The target is the MSP domain protein of Teladorsagia circumcincta.

Target sequence: MYIAGGIKLSASSLAWEPKKGQQVLKVTNNLKKKQAMKLKCSNNEMYKVNPVFAMLDVGKSLDIVISRTGGPVKPEKILVLTTPVGKSFFSKDYCTSFGNYNRF

Starting binder: DNYPPISAKNFEIFENLLFDFKDAVDEMAAIRAAGGKSAKAQKRLKQLRKKAAKLLKKIRKYMKRYGINVVIL

Here is the predicted structure of the unmutated complex.
Amino acid sequence: MYIAGGIKLSASSLAWEPKKGQQVLKVTNNLKKKQAMKLKCSNNEMYKVNPVFAMLDVGKSLDIVISRTGGPVKPEKILVLTTPVGKSFFSKDYCTSFGNYNRF
Amino acid sequence: DNYPPISAKNFEIFENLLFDFKDAVDEMAAIRAAGGKSAKAQKRLKQLRKKAAKLLKKIRKYMKRYGINVVIL
């Protein structure tokens, strides 16, 4: 499900078998500015996302590895959130913007 | 321009709006996939459409204020 254009994903859904596995989701920045990006899964115990935080230059793509540990397959959600990177924001708050919601 | 930082409280509210929106859209899709012709199904679709529209309006307001772009899987 997409709410805004400009951030493109290589798939609109991911289907899993009820076993350990990995899939790759490619994220492309078609926006006009470099983006700070955060990934969030509705079930962080069953699914691990790598990386959780990244910078993505204009027109560039990044592979997100989503790893499933096992267990029954239930509907889950992945959010891909981005915000433009600023000089003052980038230089000091790079980690804090994605590690603490107060600084995102 | 630069966007204001978002508080942890407001970010959690935003995330819940996104999850609720996705749930509403998914339920509408499931009803349509099952045929969706009965009066009961059509009433539920109308309720969900209204709910999704309200949620989307709030989501777009957050996106504009905080400069956030979102994709949900």
């Amino acid at each position: 499900m997409y709410i805004a254009g400009g951030i493109k994903l290589s798939a609109s859904s991911l289907a899993w078998e009820p076993k350990k596995g990995q899939q790759v989701l490619k994220v492309t920045n078609n926006l006009k500015k470099k983006q700070a990006m955060k990934l969030k899964c509705s079930n962080n115990e069953m699914y691990k996302v790598n990386p959780v935080f990244a910078m993505l230059d204009v027109g560039k793509s990044l592979d997100i590895v989503i790893s499933r540990t096992g267990g029954p397959v239930k509907p889950e959600k992945i959010l891909v959130l981005t915000t433009p990177v600023g000089k003052s924001f980038f230089s000091k708050d790079y980690c804090t913007s994605f590690g603490n919601y107060n600084r995102f | 321009d630069n966007y204001p930082p978002i508080s942890a409280k407001n970010f959690e509210i935003f995330e819940n709006l996104l999850f609720d929106f996705k749930d509403a859209v998914d339920e509408m899709a499931a009803i349509r996939a099952a045929g969706g012709k009965s009066a009961k199904a059509q009433k539920r679709l109308k309720q969900l459409r209204k709910k999704a529209a309200k949620l989307l309006k709030k989501i777009r307001k957050y996106m504009k204020r905080y400069g956030i772009n979102v994709v949900i899987l």

All structures and outcomes here come from computation, and none has been measured in an experiment.

Round 1 makes L18E/G67H in the binder. L18, in the first helix, rests against target L79, while the backbone of loop residue G67 hydrogen-bonds to target T83. The pair is predicted to be severely damaging. No reliable pose emerges. Putting a charge against a leucine may be costly, but the two substitutions cannot be separated.

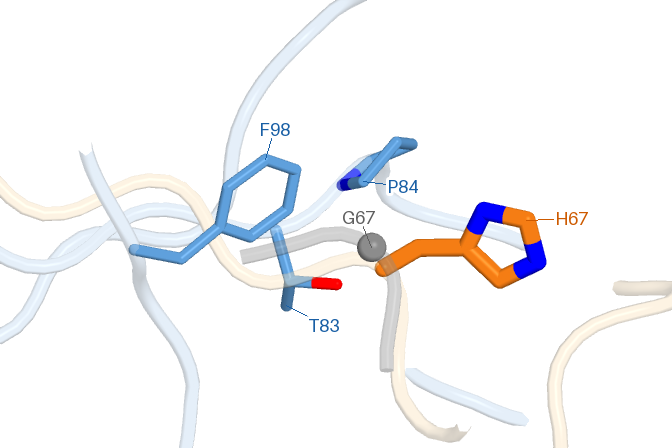
G67H near target T83, P84 and F98, with the old residue in gray, the new one in orange and the target's residues in blue. Throughout, dashed lines are the polar contacts of just the one model drawn; the description keeps to bonds found in a majority of the models.

Round 2 returns to the starting design for E15Y/L56V. E15, in the first helix, forms a salt bridge with target K40 and touches L79; L56, in the second, touches target I3. Predicted affinity decreases. Y15 still meets K40 but loses the salt bridge and L79, and the shorter V56 has no lasting contact. Either loss could be responsible.

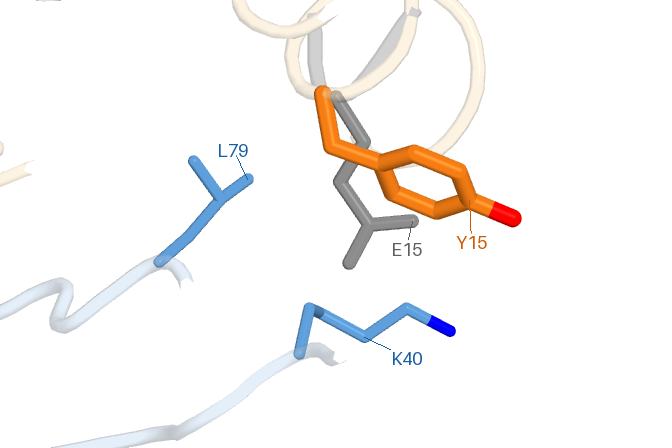
E15Y beside target K40 and L79, with the old binder overlaid on the new pose.

Round 3 tries D1N at the binder's N-terminus, where the aspartate has no stable target contact. The substitution is predicted to be tolerated, with essentially no change, and is not kept. N1 only grazes target K33.

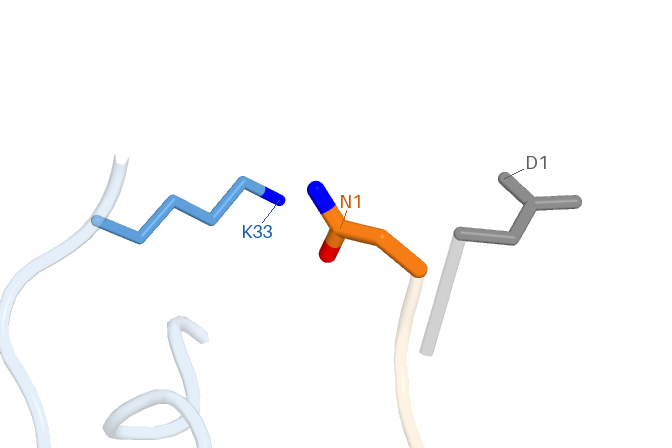
D1N beside target K33.

Round 4 tests E15F alone, replacing the glutamate that meets target K40 and L79. Predicted affinity falls sharply, and the complex cannot be modelled with confidence. Phenylalanine is bulky and cannot pair with a lysine's charge, which suggests that this spot needs more than hydrophobic surface.

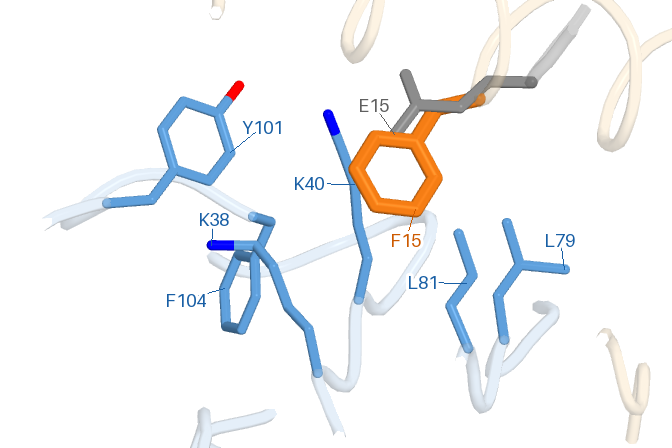
E15F among target K38, K40, L79 and L81.

Round 5 combines I6D/S7I/E15Y/I72V. Loop residues I6 and S7 have no steady contacts, and E15 pairs with target K40. I72, in the binder's strand, touches target I3 and L79 and shares a backbone hydrogen bond with M1. The set is predicted to be damaging. The pose is uncertain, and losing the glutamate is only one possible cause.

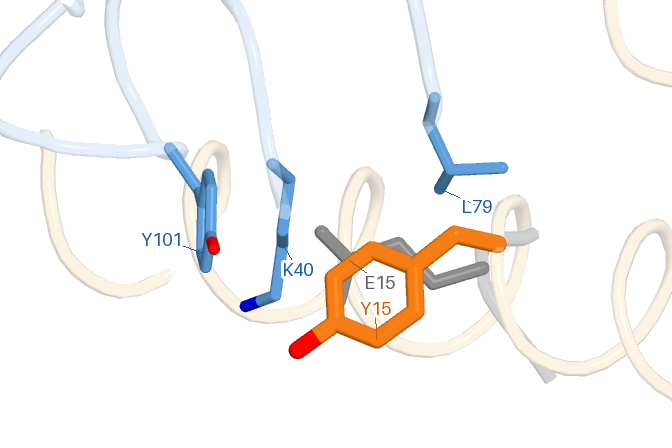
E15Y near target K40, L79 and Y101, overlaid on the earlier pose.

Round 6 brings I6R/V70Y. I6 makes no regular contact, while V70, in the strand, lies against target L81. Predicted affinity goes down, with no trustworthy pose to inspect. Tyrosine may be too large for the valine's place, though the arginine could also matter.

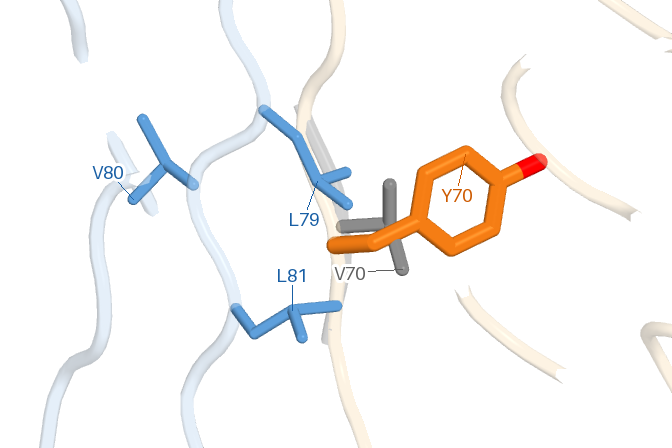
V70Y beside target L79, V80 and L81.

Round 7 makes S7A, at a loop serine with no stable hold on the target. This is predicted to be advantageous, and the variant becomes the best design so far. A7 now meets target Y94, and binder I72 gains contact with target M1. A small nonpolar side chain plausibly suits the aromatic neighbor better than a hydroxyl does.

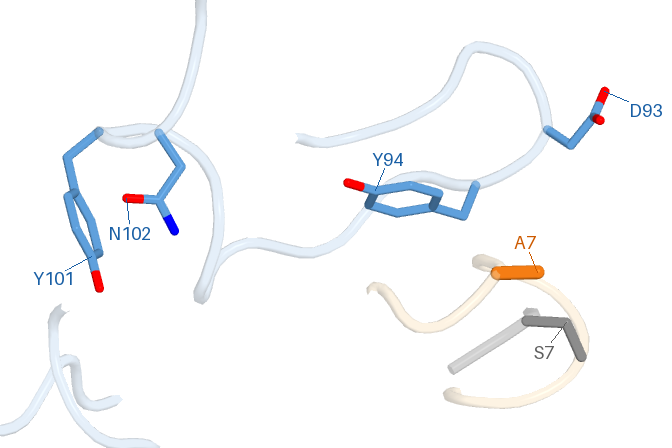
S7A near target D93, Y94, Y101 and N102.

Round 8 adds F11L/I13K in the first helix. In the current model F11 contacts target K38, L81 and F98, whereas I13 has no steady partner. Predicted affinity increases, and both substitutions are carried forward. L11 only brushes K38 and L81, and K13 makes no lasting contact. Binder E15 gains target L81 and now forms its salt bridge with K38 instead of K40. The smaller leucine may let the helix settle differently, but neither substitution is tested alone.

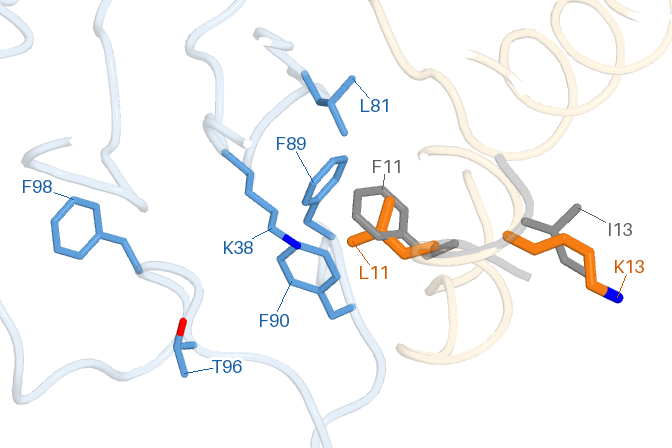
F11L/I13K, with target K38, L81, T96 and F98 among the residues drawn.

Round 9 tries Y3Q/E15V/V71M/L73Y. Y3 touches target P84, and E15 pairs with target K38. V71 and L73 hydrogen-bond through their backbones to target V80 and I78; V71's side chain meets target Y2, I7 and L9, and L73's meets L9, S12, S13, L14, L25 and I78. The combination is predicted to be highly damaging. No dependable pose remains. Enlarging two strand residues while removing a salt bridge may disturb too much at once.

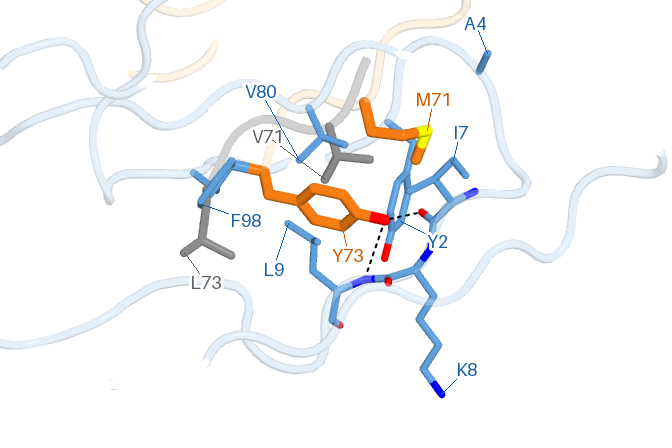
L73Y and V71M, with target Y2, I7, L9 and V80 among the residues drawn.

Round 10 makes D1N/F21W/G36A/Q42K. D1 by now forms a salt bridge with target K33, F21 in the first helix touches target M1 and I3, and G36 and Q42 have no steady contacts. Predicted affinity rises, making this the best design so far. N1 just skims K33, W21 keeps only M1, and A36 and K42 still have no partner. These contacts do not explain the gain, and no single substitution can take the credit.

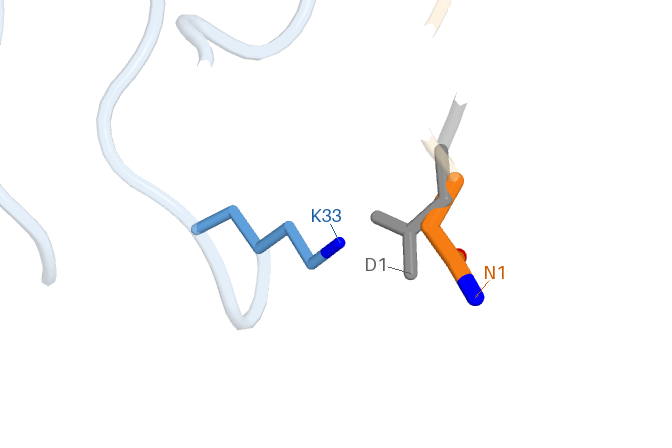
D1N next to target K33.

Round 11 tests N1Q/E15R/K22V/Y66F. N1 lightly touches target K33, E15 pairs with target K38, K22 lies against target K77, and Y66's backbone hydrogen-bonds to target T83. A large decrease in affinity is predicted, and the binder cannot be placed reliably. Arginine would bring positive charge close to target K38 and K40, a plausible contributor among the four changes.

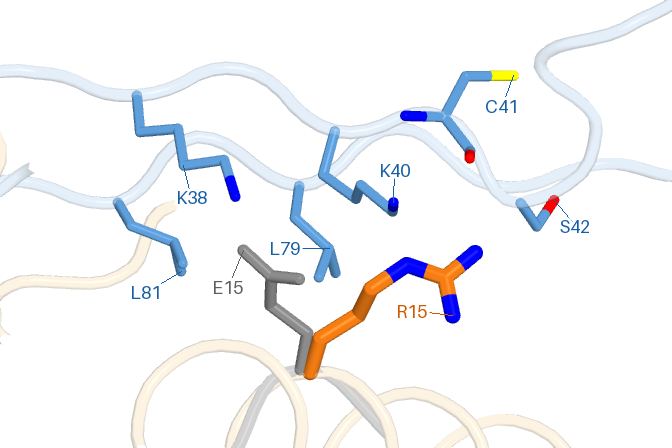
E15R near target K38, K40, L79 and L81, overlaid on the earlier pose.

Round 12 isolates K22W, replacing the first-helix lysine that touches target K77. The substitution is predicted to be damaging. W22 reaches both K77 and L79 on the target, and binder D26 gains a salt bridge with K77. The reason is unclear, but added contacts evidently need not improve a prediction.

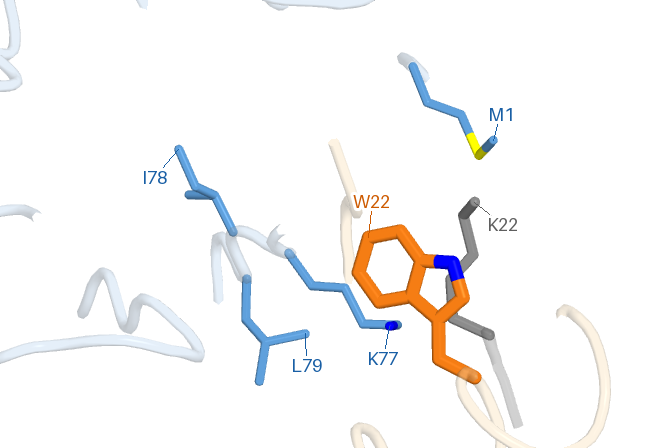
K22W beside target M1, K77, I78 and L79.

Round 13 combines F14R/K22V/V25I/L73P. In the first helix, F14 touches target L81, K22 touches target K77, and V25 no longer has a steady contact. L73 fills its pocket and hydrogen-bonds to target I78. Predicted affinity drops steeply, leaving no credible pose. Proline lacks the backbone NH used in strand pairing, and arginine puts a charge by a leucine, so either could contribute.

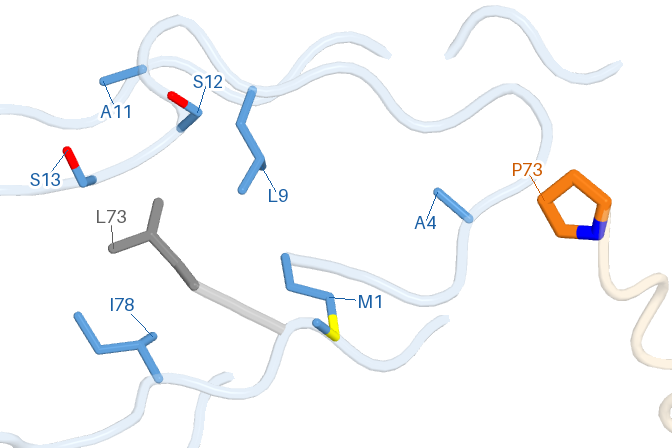
L73P near target L9, S12, S13 and I78, overlaid on the earlier pose.

Round 14 makes L18Y/F19L/G67H/V71D. L18 contacts target L79, and its helix neighbor F19 spans target K40, S42, K77 and L79. G67 bonds to target T83, while V71 touches target I7 and L9 and bonds to V80. Together they are predicted to be damaging. All four positions keep their partners and H67 adds target P84, but the pose shifts and binder L73 loses target S12 and S13. An aspartate against nonpolar I7 and L9 is one likely cost.

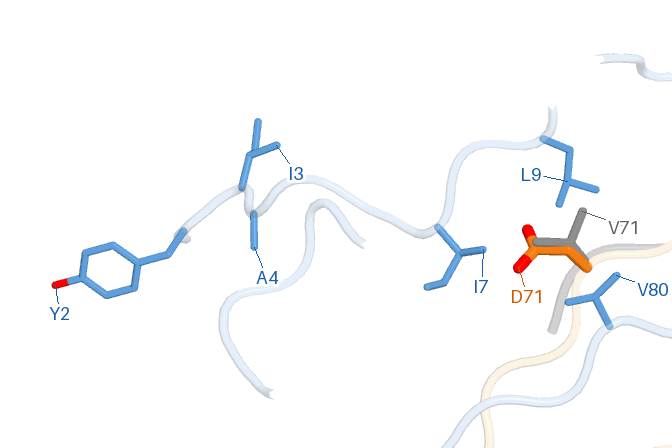
V71D near target I3, I7, L9 and V80.

Round 15 tries F14Q/E15I/N69W/V71L. F14 meets target L81, E15 pairs with target K38, and V71 touches target I7 and L9. N69, in the strand, touches target L31 and hydrogen-bonds to T82, in part backbone to backbone. Predicted affinity decreases greatly. With the pose in doubt, lost polar bonds and crowding along the strand are both only possibilities.

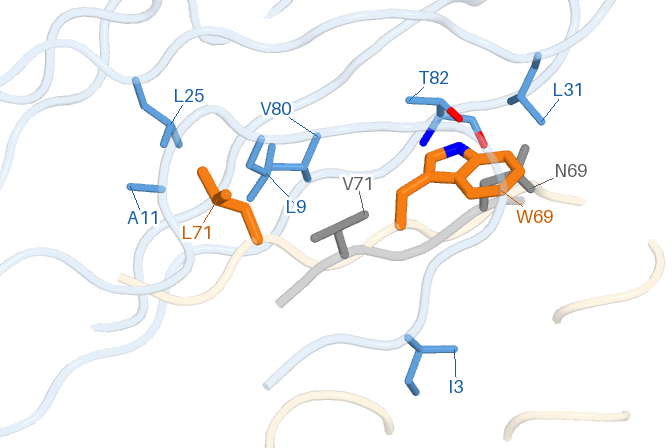
V71L and N69W near target L9, L31, V80 and T82, overlaid on the earlier pose.

Round 16 tests L73K alone, at the C-terminal leucine nestled among target L9, S12, S13, L14, L25 and I78. It is predicted to be very damaging. K73 keeps the backbone bond to I78, but its side chain meets only L9 and S12. Binder E15 regains a salt bridge with target K40, which does not compensate. The largely hydrophobic pocket probably needs a nonpolar occupant.

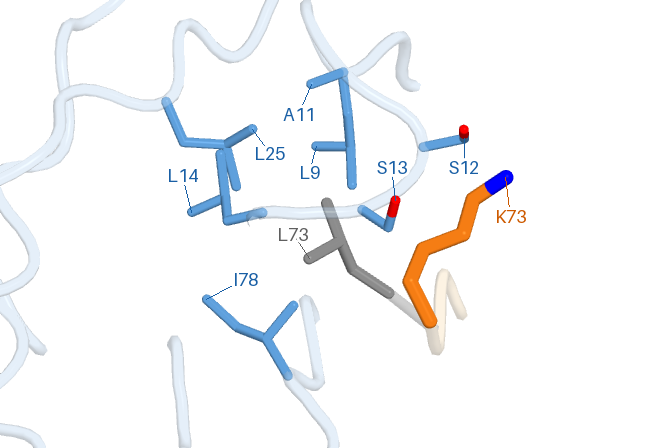
L73K among target L9, S12, S13, L14, L25 and I78.

Round 17 makes P5S/E15Q. Loop residue P5 touches target T96, and E15 pairs with target K38 while contacting K40, L79 and L81. Predicted affinity falls by a wide margin. Q15 keeps K40 and L79 but loses the salt bridge and L81. S5 merely grazes target S88, and binder Y3 and L11 lose target P84 and F98. Glutamine is close to glutamate in shape, which points to the charge, although losing proline may also loosen the loop.

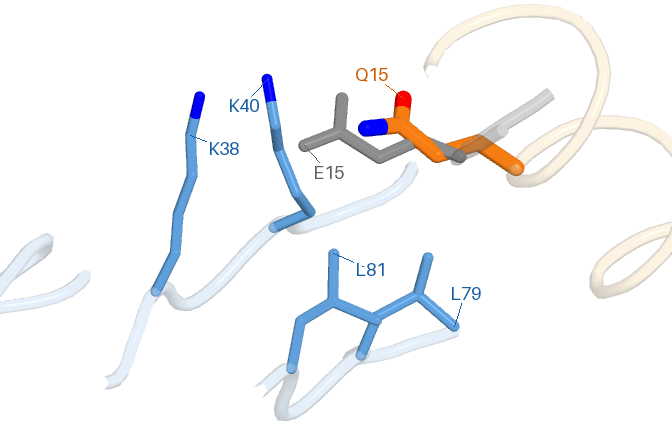
E15Q among target K38, K40, L79 and L81.

The best design overall comes from round 10 and carries D1N/S7A/F11L/I13K/F21W/G36A/Q42K. Its predicted affinity is far higher than the starting design's, and its interface is modelled with confidence.

Final binder: NNYPPIAAKNLEKFENLLFDWKDAVDEMAAIRAAGAKSAKAKKRLKQLRKKAAKLLKKIRKYMKRYGINVVIL

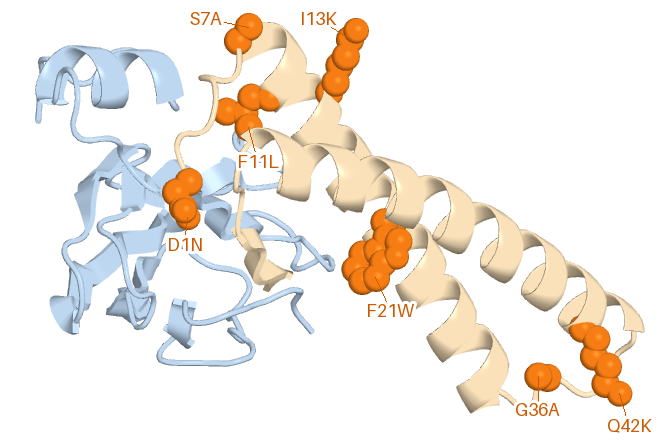
The final complex, with the target in pale blue, the binder in pale orange and the side chains that differ from the start as orange spheres.

For this target, the predictions favor a binder strand that pairs with target I78, V80 and T82 through the backbones of L73, V71 and N69. Leucine at binder position 73 fills the pocket around target L9, L14, L25 and I78, and valines at 70 and 71 cover nearby nonpolar residues. Alongside, the first helix lays hydrophobic F14, L18 and F19 over target L79 and L81, while D23 pairs with target K77. Glutamate is favored at binder position 15, beside target K38 and K40: every variant that replaces it has lower predicted affinity, though only E15F does so in isolation.

Toward the edges, the predictions favor alanine at binder position 7 and, as parts of combinations, L11 and W21. They argue against lysine at 73, tryptophan at 22 and loss of the negative charge at 15. Less firmly, since these changes come only in groups, they discourage charges at the hydrophobic positions and proline or bulkier side chains in the strand.